Mutating a nanobody against a bacterial PadR-domain regulator

The target was a bacterial protein containing the N-terminal domain of PadR transcription regulators: MLPIERLQKSNTIENLWIYILALLKKRKIYAWEIPAVIEQELGFKPGKITPYRVLYRLEKVGFVKSEIKERRRIYQITEKGQKELKKAKKFYQVVIKWLEN

The starting binder was a 125-residue nanobody: QVQLVESGGGSVQAGGSLRLSCAASGKPSSLIEYGWFRQAPGKEREGVAALLIKDEFTYYADSVKGRFTVSLDNAKNTVYLQMNSLKPEDTALYYCAAVDDPGDGDFSESDYDYWGQGTQVTVSA

The two are predicted to dock like this:
């Protein structure tokens, strides 16, 4: 595996919470839709169970919330989640700055 | 702490059906996910199915998809594995597993903290 491929994997597939928060900031999304939305809008295929495990963890810590609508669970980002996403974006800006010297 | 006890194993001819049960006791309300695993003689233990309790979302290995169904009776803290159209290749010791914090990876036996002792399923040609 080339170093750039490892970087891409660790920042997408293995760090999915950032992208789930970003997608949920745009609109509410049903749990069953999440894997397809990730692939369509972000261009990488998530793990088979990982998006759901991440959703449940994000809800447990208060970054997203869910409700039953039309017999399906729909998710939305919270204010706490939006603040956490801002921190993540700021961190990536700092990392880019380190690389630019 | 959680204890898991499997039952329902047995012998059946190819094409037959079996239903495995896994009863959870102790503190089963803390559980987030159940998994079913199997180990054939001389092979590594492999994942068969998972159920995420909150929405009863299910996942199946490709080898069993369409033939096996996992379900939960949350009032009884019992998870089931309905096995239809059984094949000789399904012969294995079947384990129930559970966890209260599976992490954020994908389906792996290392994610599960609680394990039953297994129930034997034998499918004859």
């Amino acid at each position: 595996m080339l170093p750039i491929e490892r970087l891409q994997k660790s920042n997408t597939i293995e760090n999915l919470w950032i992208y789930i928060l970003a997608l949920l900031k745009k609109r509410k999304i049903y749990a069953w839709e999440i894997p397809a939305v990730i692939e369509q809008e972000l261009g990488f295929k998530p793990g088979k169970i990982t998006p759901y495990r991440v959703l449940y963890r994000l809800e447990k810590v208060g970054f997203v919330k869910s409700e039953i609508k039309e017999r399906r669970r729909i998710y939305q980002i919270t204010e706490k989640g939006q603040k956490e996403l801002k921190k993540a974006k700021k961190f990536y800006q700092v990392v880019i700055k380190w690389l630019e010297n | 702490q959680v204890q898991l006890v499997e039952s329902g194993g047995g012998s059946v001819q190819a094409g037959g059906s079996l239903r495995l049960s896994c009863a959870a006791s102790g503190k089963p309300s803390s559980l987030i996910e159940y998994g079913w695993f199997r180990q054939a003689p001389g092979k590594e233990r492999e994942g068969v199915a998972a159920l995420l309790i909150k929405d009863e979302f299910t996942y199946y290995a490709d080898s069993v998809k369409g033939r096996f169904t996992v379900s939960l009776d949350n009032a009884k803290n019992t998870v089931y594995l309905q096995m239809n159209s059984l094949k000789p290749e399904d012969t294995a010791l079947y384990y129930c597993a559970a966890v209260d914090d599976p992490g954020d990876g994908d389906f792996s036996e290392s994610d599960y903290d609680y394990w039953g002792q297994g129930t034997q399923v034998t499918v004859s040609a």

Numbering runs sequentially along each chain, not by an antibody scheme. Structures and outcomes alike were computed, and none was confirmed by experiment.

The site was a largely basic surface around target Ile49, Tyr52 and Tyr56. From the binder's CDR2, Leu52 lay against all three, Phe57 against target Tyr52 and Tyr59 against target Lys48, while Lys54 and Asp55 reached target Arg73 on a strand. In CDR3, Asp106 engaged the target's Gly47 to Ile49 loop and Asp101 paired with target Arg57. Binder Glu33 and Asp111 both formed salt bridges to target Arg53.

Each mutant was built on the best design so far, called the template, and compared with it. Mutations were carried forward only when a mutant became the new template.

L52Y with Y59S was far less likely to bind, by the model. The pair put a larger, partly polar ring against target Ile49, Tyr52 and Tyr56 and removed the ring beside target Lys48. No reliable pose emerged, so crowding and lost packing both remained possible causes.

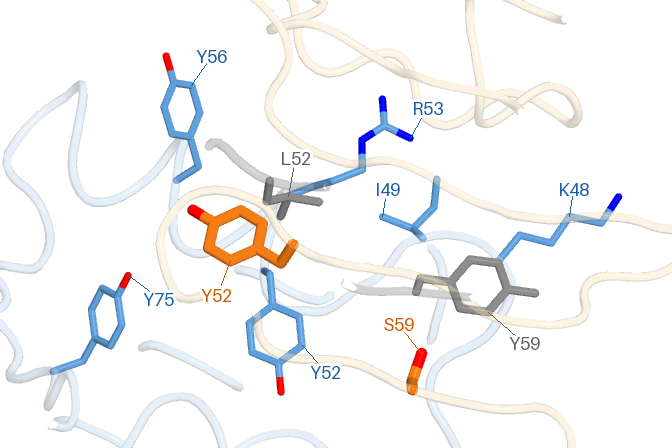
L52Y and Y59S near target Lys48, Ile49, Tyr52 and Tyr56, with old side chains gray, new ones orange and target residues blue. Throughout, dashed lines are the polar contacts of just the one model drawn; the text counts only contacts that most of the models share.

G105S with E109P left predicted binding about the same. Binder Ser105 lost the glycine's backbone hydrogen bonds to target Thr50 and Arg53, but binder Asp106 and Gly103 found new ones to those residues, which may have compensated. Binder position 109 made no steady contact either way.

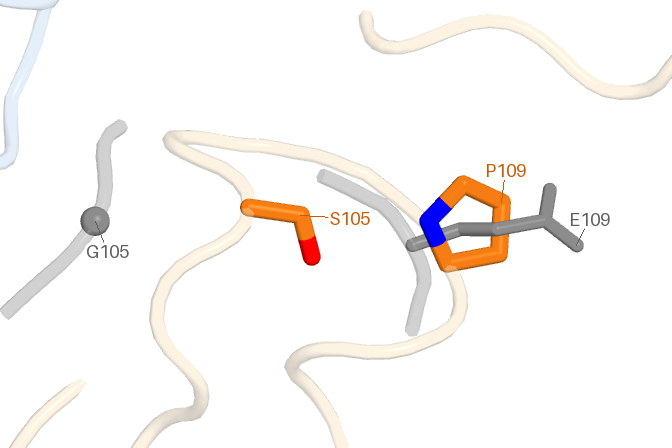
G105S and E109P, with the old binder laid onto the new pose and no target residue near enough to draw.

G103W underperformed in silico. The glycine had only grazed target Arg53 and Arg57, and the tryptophan mutant could not be placed with confidence. Perhaps this part of CDR3 needed glycine's small size or backbone freedom.

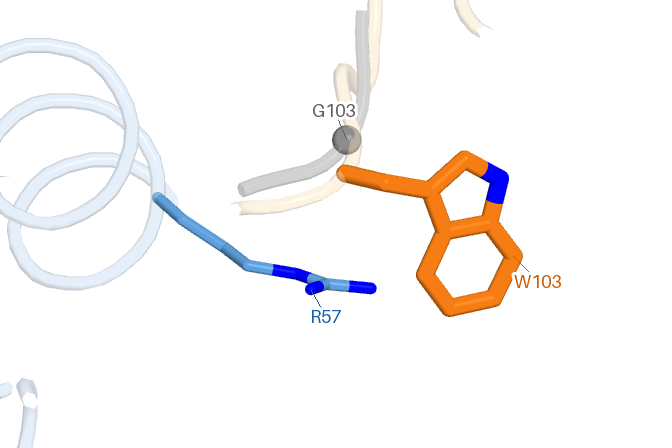
G103W beside target Arg57.

L52F with F57L was predicted to weaken binding. Binder Phe52 kept target Tyr52 but lost Ile49 and Tyr56, while binder Leu57 kept target Tyr52 and added Trp32. Binder Lys54 and Asp55 also let go of target Tyr56, a loss that new packing from binder Ile32 apparently did not repay.

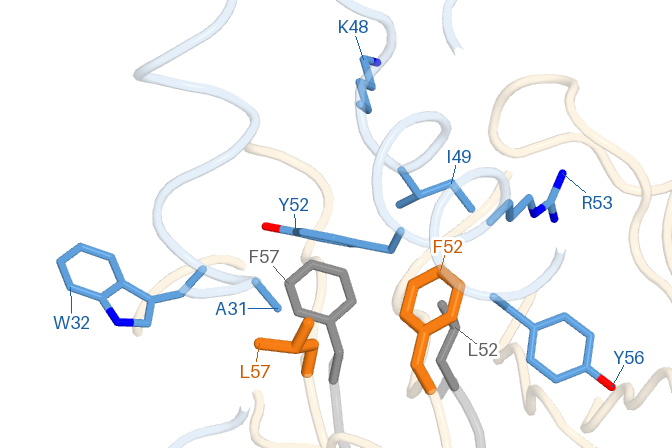
L52F and F57L among target Trp32, Ile49, Tyr52 and Tyr56.

A50M with Y112E was predicted to destabilize the complex severely. Binder Ala50 had just brushed target Ile49, as binder Tyr112 had target Arg53, and the mutant gave no trustworthy pose. Such marginal contacts did not explain the loss.

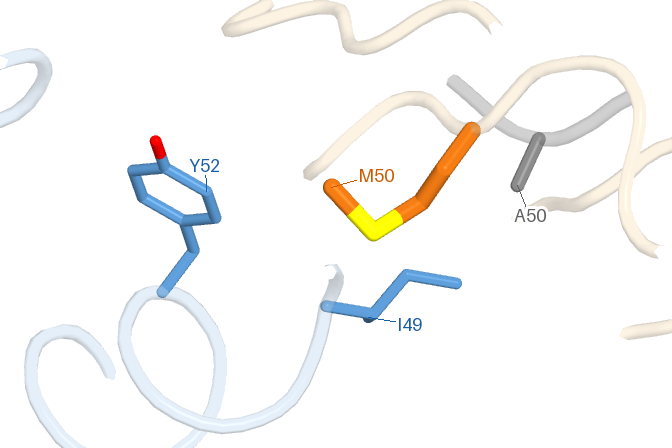
A50M near target Ile49 and Tyr52.

Combining G103V and G105Y made the nanobody much less likely to bind, by the model. Its placement became uncertain. Both glycines had sat near target Arg53, with binder Gly105 bonded through its backbone, so bulk at either position may have kept CDR3 from lying against the helix.

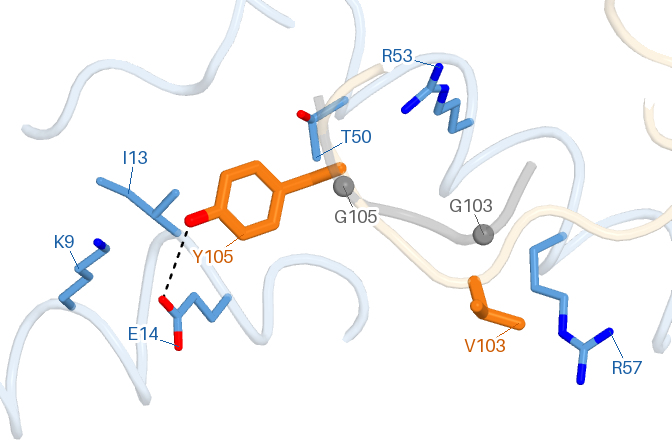
G103V and G105Y near target Ile13, Thr50, Arg53 and Arg57.

D55G with Y112R underperformed heavily in silico. Glycine removed the carboxylate that had hydrogen-bonded to target Tyr56 and paired with target Arg73, and arginine added positive charge near target Arg53. Either could have hurt on a basic surface, but there was no dependable pose to examine.

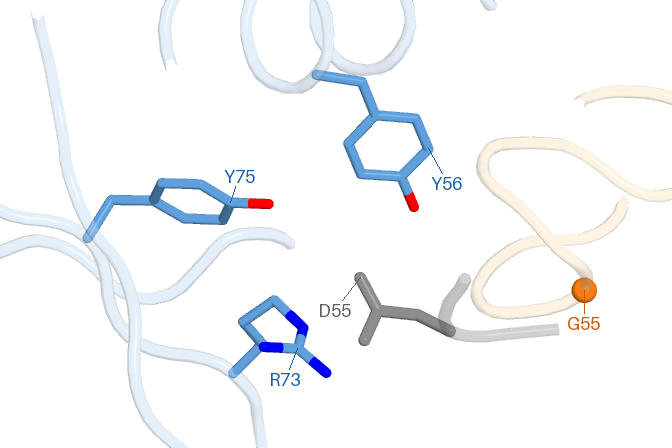
D55G laid onto the earlier design's pose, beside target Tyr56, Arg73 and Tyr75.

L52F with D101E performed on a par with the template in silico. This time binder Phe52 rested on target Ile49, Tyr52 and Arg53, and the longer acid at 101 switched its salt bridge from target Arg57 to Lys60. Binder Lys54 and Asp55 again lost target Tyr56 as binder Ile32 gained it, so contacts were traded without evident profit.

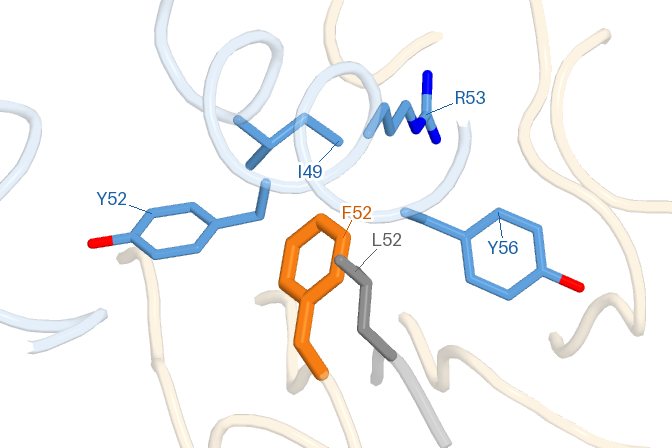
L52F among target Ile49, Tyr52, Arg53 and Tyr56.

F107I was predicted to weaken binding. Both side chains only skimmed target Ile49 and Arg53, and the mutant even gained salt bridges from binder Asp62 to target Lys48 and from binder Asp104 to target Arg57. The contacts did not account for the result.

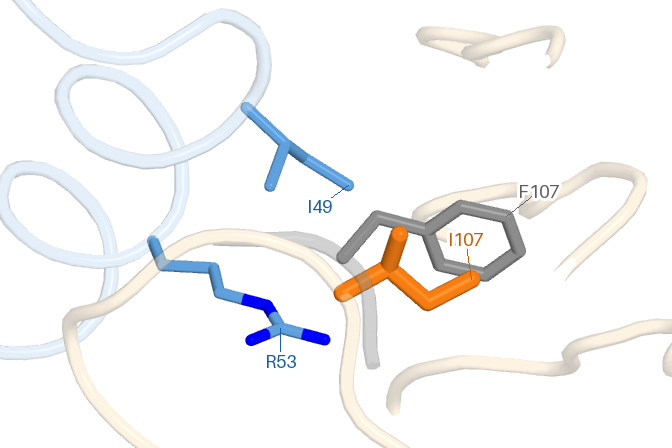
F107I beside target Ile49 and Arg53.

With D101E and G105S, the predicted stability of the complex hardly moved. The salt bridge from 101 and the backbone hydrogen bonds from 105 disappeared, while binder Pro102 picked up target Arg57 and binder Phe57 reached target Ile49. Those lost contacts therefore seemed replaceable.

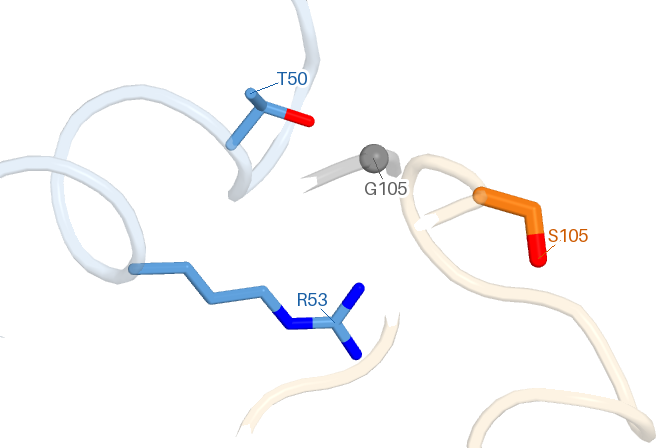
G105S near target Thr50 and Arg53.

K54Y outperformed the starting design in silico and became the template. The lysine had paired with target Glu59, but at the price of sitting near the like charge of target Arg73. Tyrosine packed against target Tyr56, Glu59 and Arg73 and hydrogen-bonded to Glu59, Ser66 and Arg73, with its backbone also bonding to Arg73. A neutral ring tipped with a hydroxyl, able both to donate and to accept, probably suited this patch of mixed charge better. Nearby, binder Asp55 exchanged its hydrogen bond to target Tyr56 for one to Tyr75.

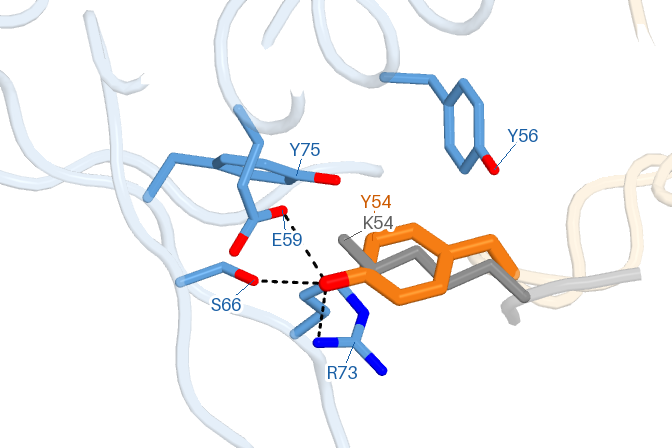
K54Y among target Tyr56, Glu59, Ser66 and Arg73.

L52I with G105R, made on the Tyr54 template, was predicted to weaken binding greatly. The leucine had covered target Ile49 and Tyr52, and the glycine backbone had bonded to target Arg53. No convincing pose remained. One arginine beside another was a plausible culprit, though the altered branching at binder position 52 could not be excluded.

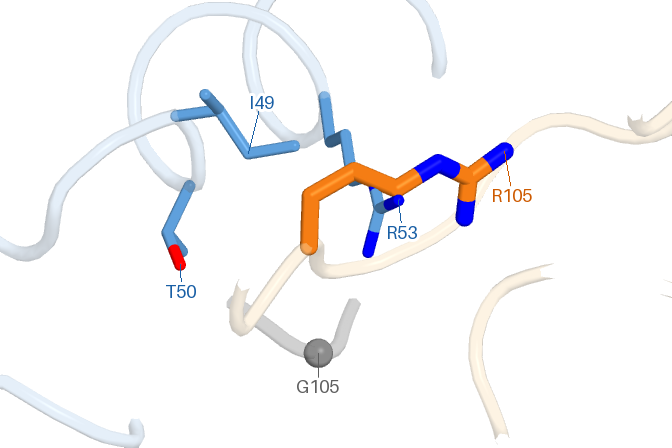
G105R laid onto the earlier design's pose, near target Ile49, Thr50 and Arg53.

Y54T underperformed the template by a wide margin in silico. Threonine kept the packing on target Tyr56 and the backbone bond to target Arg73, but lost the side-chain hydrogen bonds and the packing on target Glu59 and Arg73. A hydroxyl alone was apparently not enough without the ring's reach and surface.

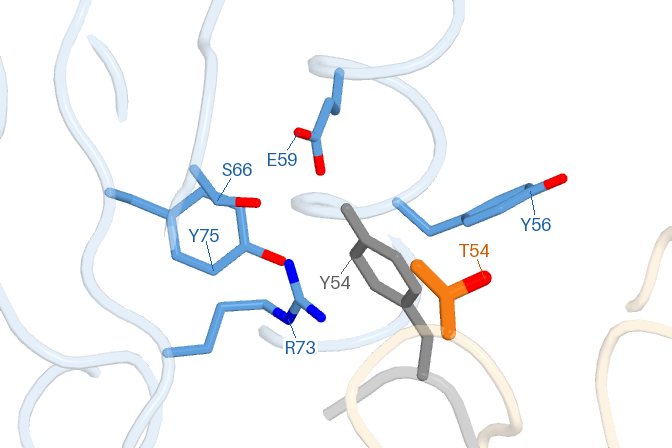
Y54T among target Tyr56, Glu59, Ser66 and Arg73.

F57W with D104Y was far less likely to bind, by the model. In the template, binder Phe57 lay on target Ile49 and Tyr52, and binder Asp104 formed a salt bridge to target Arg57. The mutant had no well-defined pose, and either the bulkier ring or the missing charge could have been responsible.

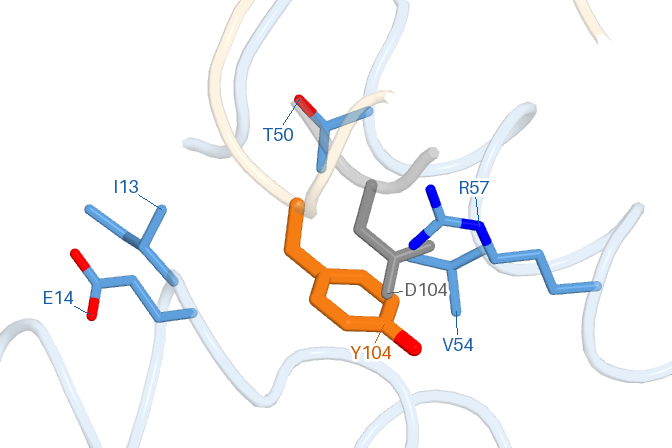
D104Y near target Ile13, Thr50, Val54 and Arg57.

Together, F57Y and G105E were predicted to destabilize the complex greatly. They added a hydroxyl by target Ile49 and Tyr52 and a long acid where the glycine backbone had met target Arg53. The pose was unresolved and neither mutation was isolated, but extra negative charge was evidently no guarantee on this basic site.

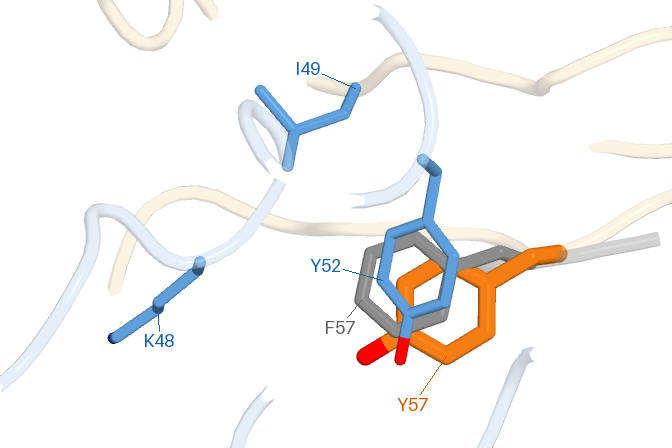
F57Y beside target Lys48, Ile49 and Tyr52.

F107D sharply underperformed in silico. In this template the phenylalanine packed against target Ile49, and with aspartate no reliable pose was found. Since isoleucine had also fallen short, though less severely, the position seemed to prefer a large aromatic group and to tolerate a small charged one poorly.

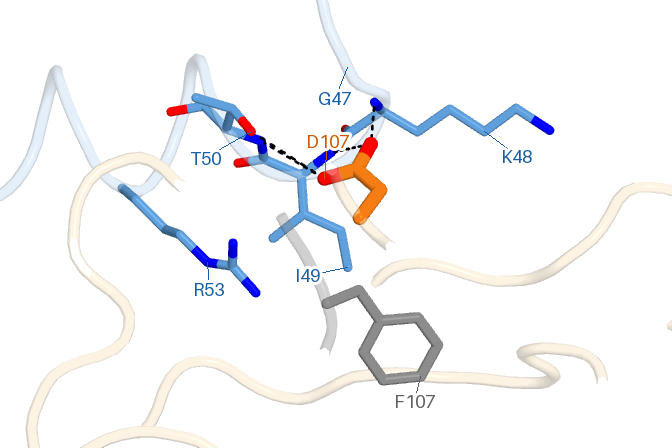
F107D near target Lys48, Ile49, Thr50 and Arg53.

D55Q with E56R was predicted to strengthen binding, and both joined Tyr54 in the template. Binder Gln55 gave up the salt bridge to target Arg73 and the contacts with Tyr75, instead bonding to the backbone of target Tyr52 and packing on Tyr52 and Tyr56. Binder Glu56 had made no steady contact, whereas arginine lay against target Ile68 and bonded to the backbone of target Arg71. Binder Phe57 lost target Ile49. The longer side chains probably helped by reaching new surface and backbone groups, though neither could be credited alone.

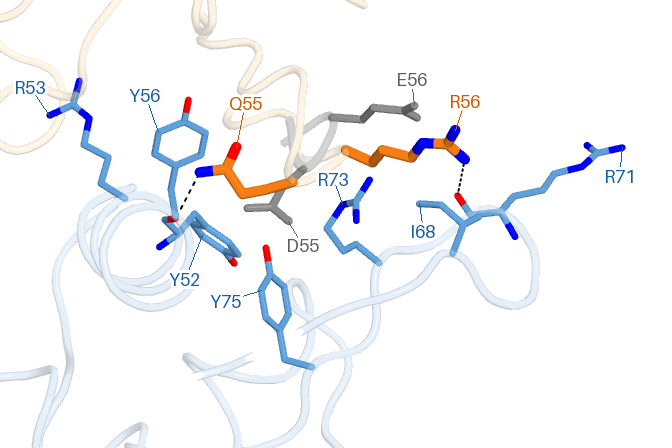
D55Q and E56R among target Tyr52, Tyr56, Ile68, Arg71 and Arg73.

D111L made this new template much less likely to bind, by the model. The aspartate had both packed and paired with target Arg53, while leucine made no lasting contact. The pose shifted, and binder Pro102 lost target Arg53 as binder Arg56 lost its bond to target Arg71. The salt bridge thus appeared to help position the whole nanobody.

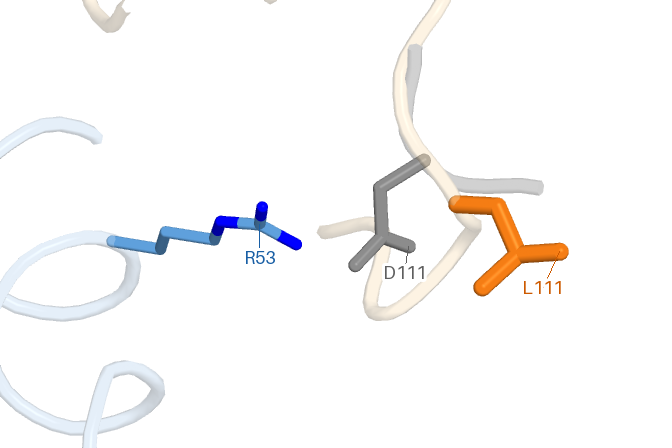
D111L beside target Arg53.

D106L was predicted to weaken binding drastically. The aspartate had hydrogen-bonded to the backbone of target Lys48, Ile49 and Thr50 and to the Thr50 side chain, where the loop entered a helix. Such places often expose amide groups that suit a carboxylate. Leucine's side chain could accept no hydrogen bonds, which probably explained why no credible pose survived.

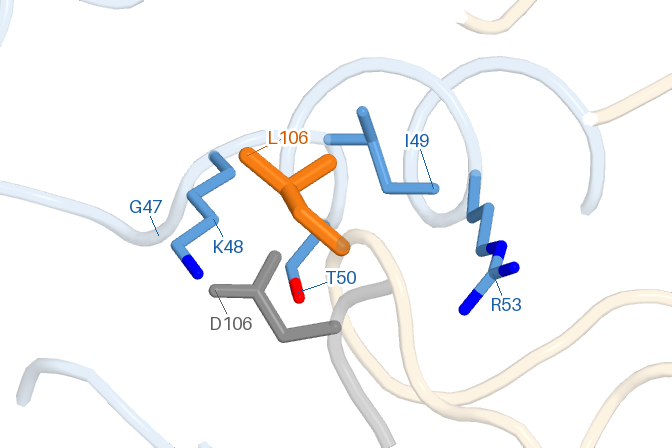
D106L laid onto the earlier design's pose, against target Gly47, Lys48, Ile49 and Thr50.

The best design carried K54Y, D55Q and E56R and far outperformed the start in silico, with a moderately confident predicted interface. Its sequence was: QVQLVESGGGSVQAGGSLRLSCAASGKPSSLIEYGWFRQAPGKEREGVAALLIYQRFTYYADSVKGRFTVSLDNAKNTVYLQMNSLKPEDTALYYCAAVDDPGDGDFSESDYDYWGQGTQVTVSA

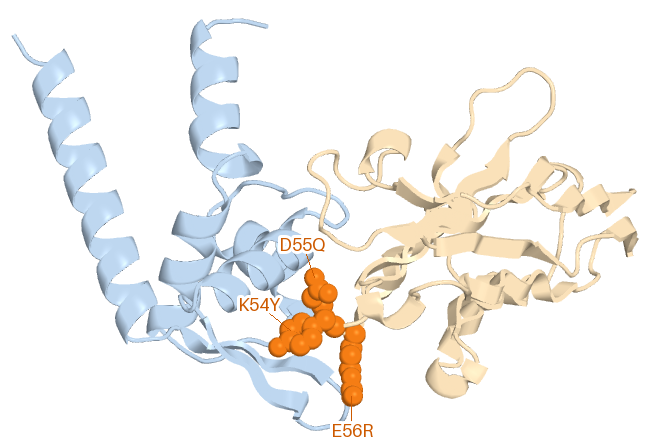
The final complex, with the target pale blue, the binder pale orange and the K54Y, D55Q and E56R side chains as orange spheres.

Overall, the predictions favored precisely placed acids in the binder's CDR3: Asp106 for the backbone of target Lys48 to Thr50, and Asp111 for target Arg53, which binder Glu33 also held. In CDR2 they favored tyrosine at 54, spanning target Glu59, Ser66 and Arg73, and the pair Gln55 and Arg56, reaching target Tyr52, Ile68 and Arg71. Binder Leu52, Phe57 and Phe107 supplied hydrophobic cover for target Ile49 and Tyr52, and no mutant that changed them did better. The predictions argued against hydrophobic replacements for Asp106 or Asp111, a short side chain at 54 and loss of the ring at 107. They also favored keeping binder positions 103 and 105 small, although most of that evidence came from paired mutations.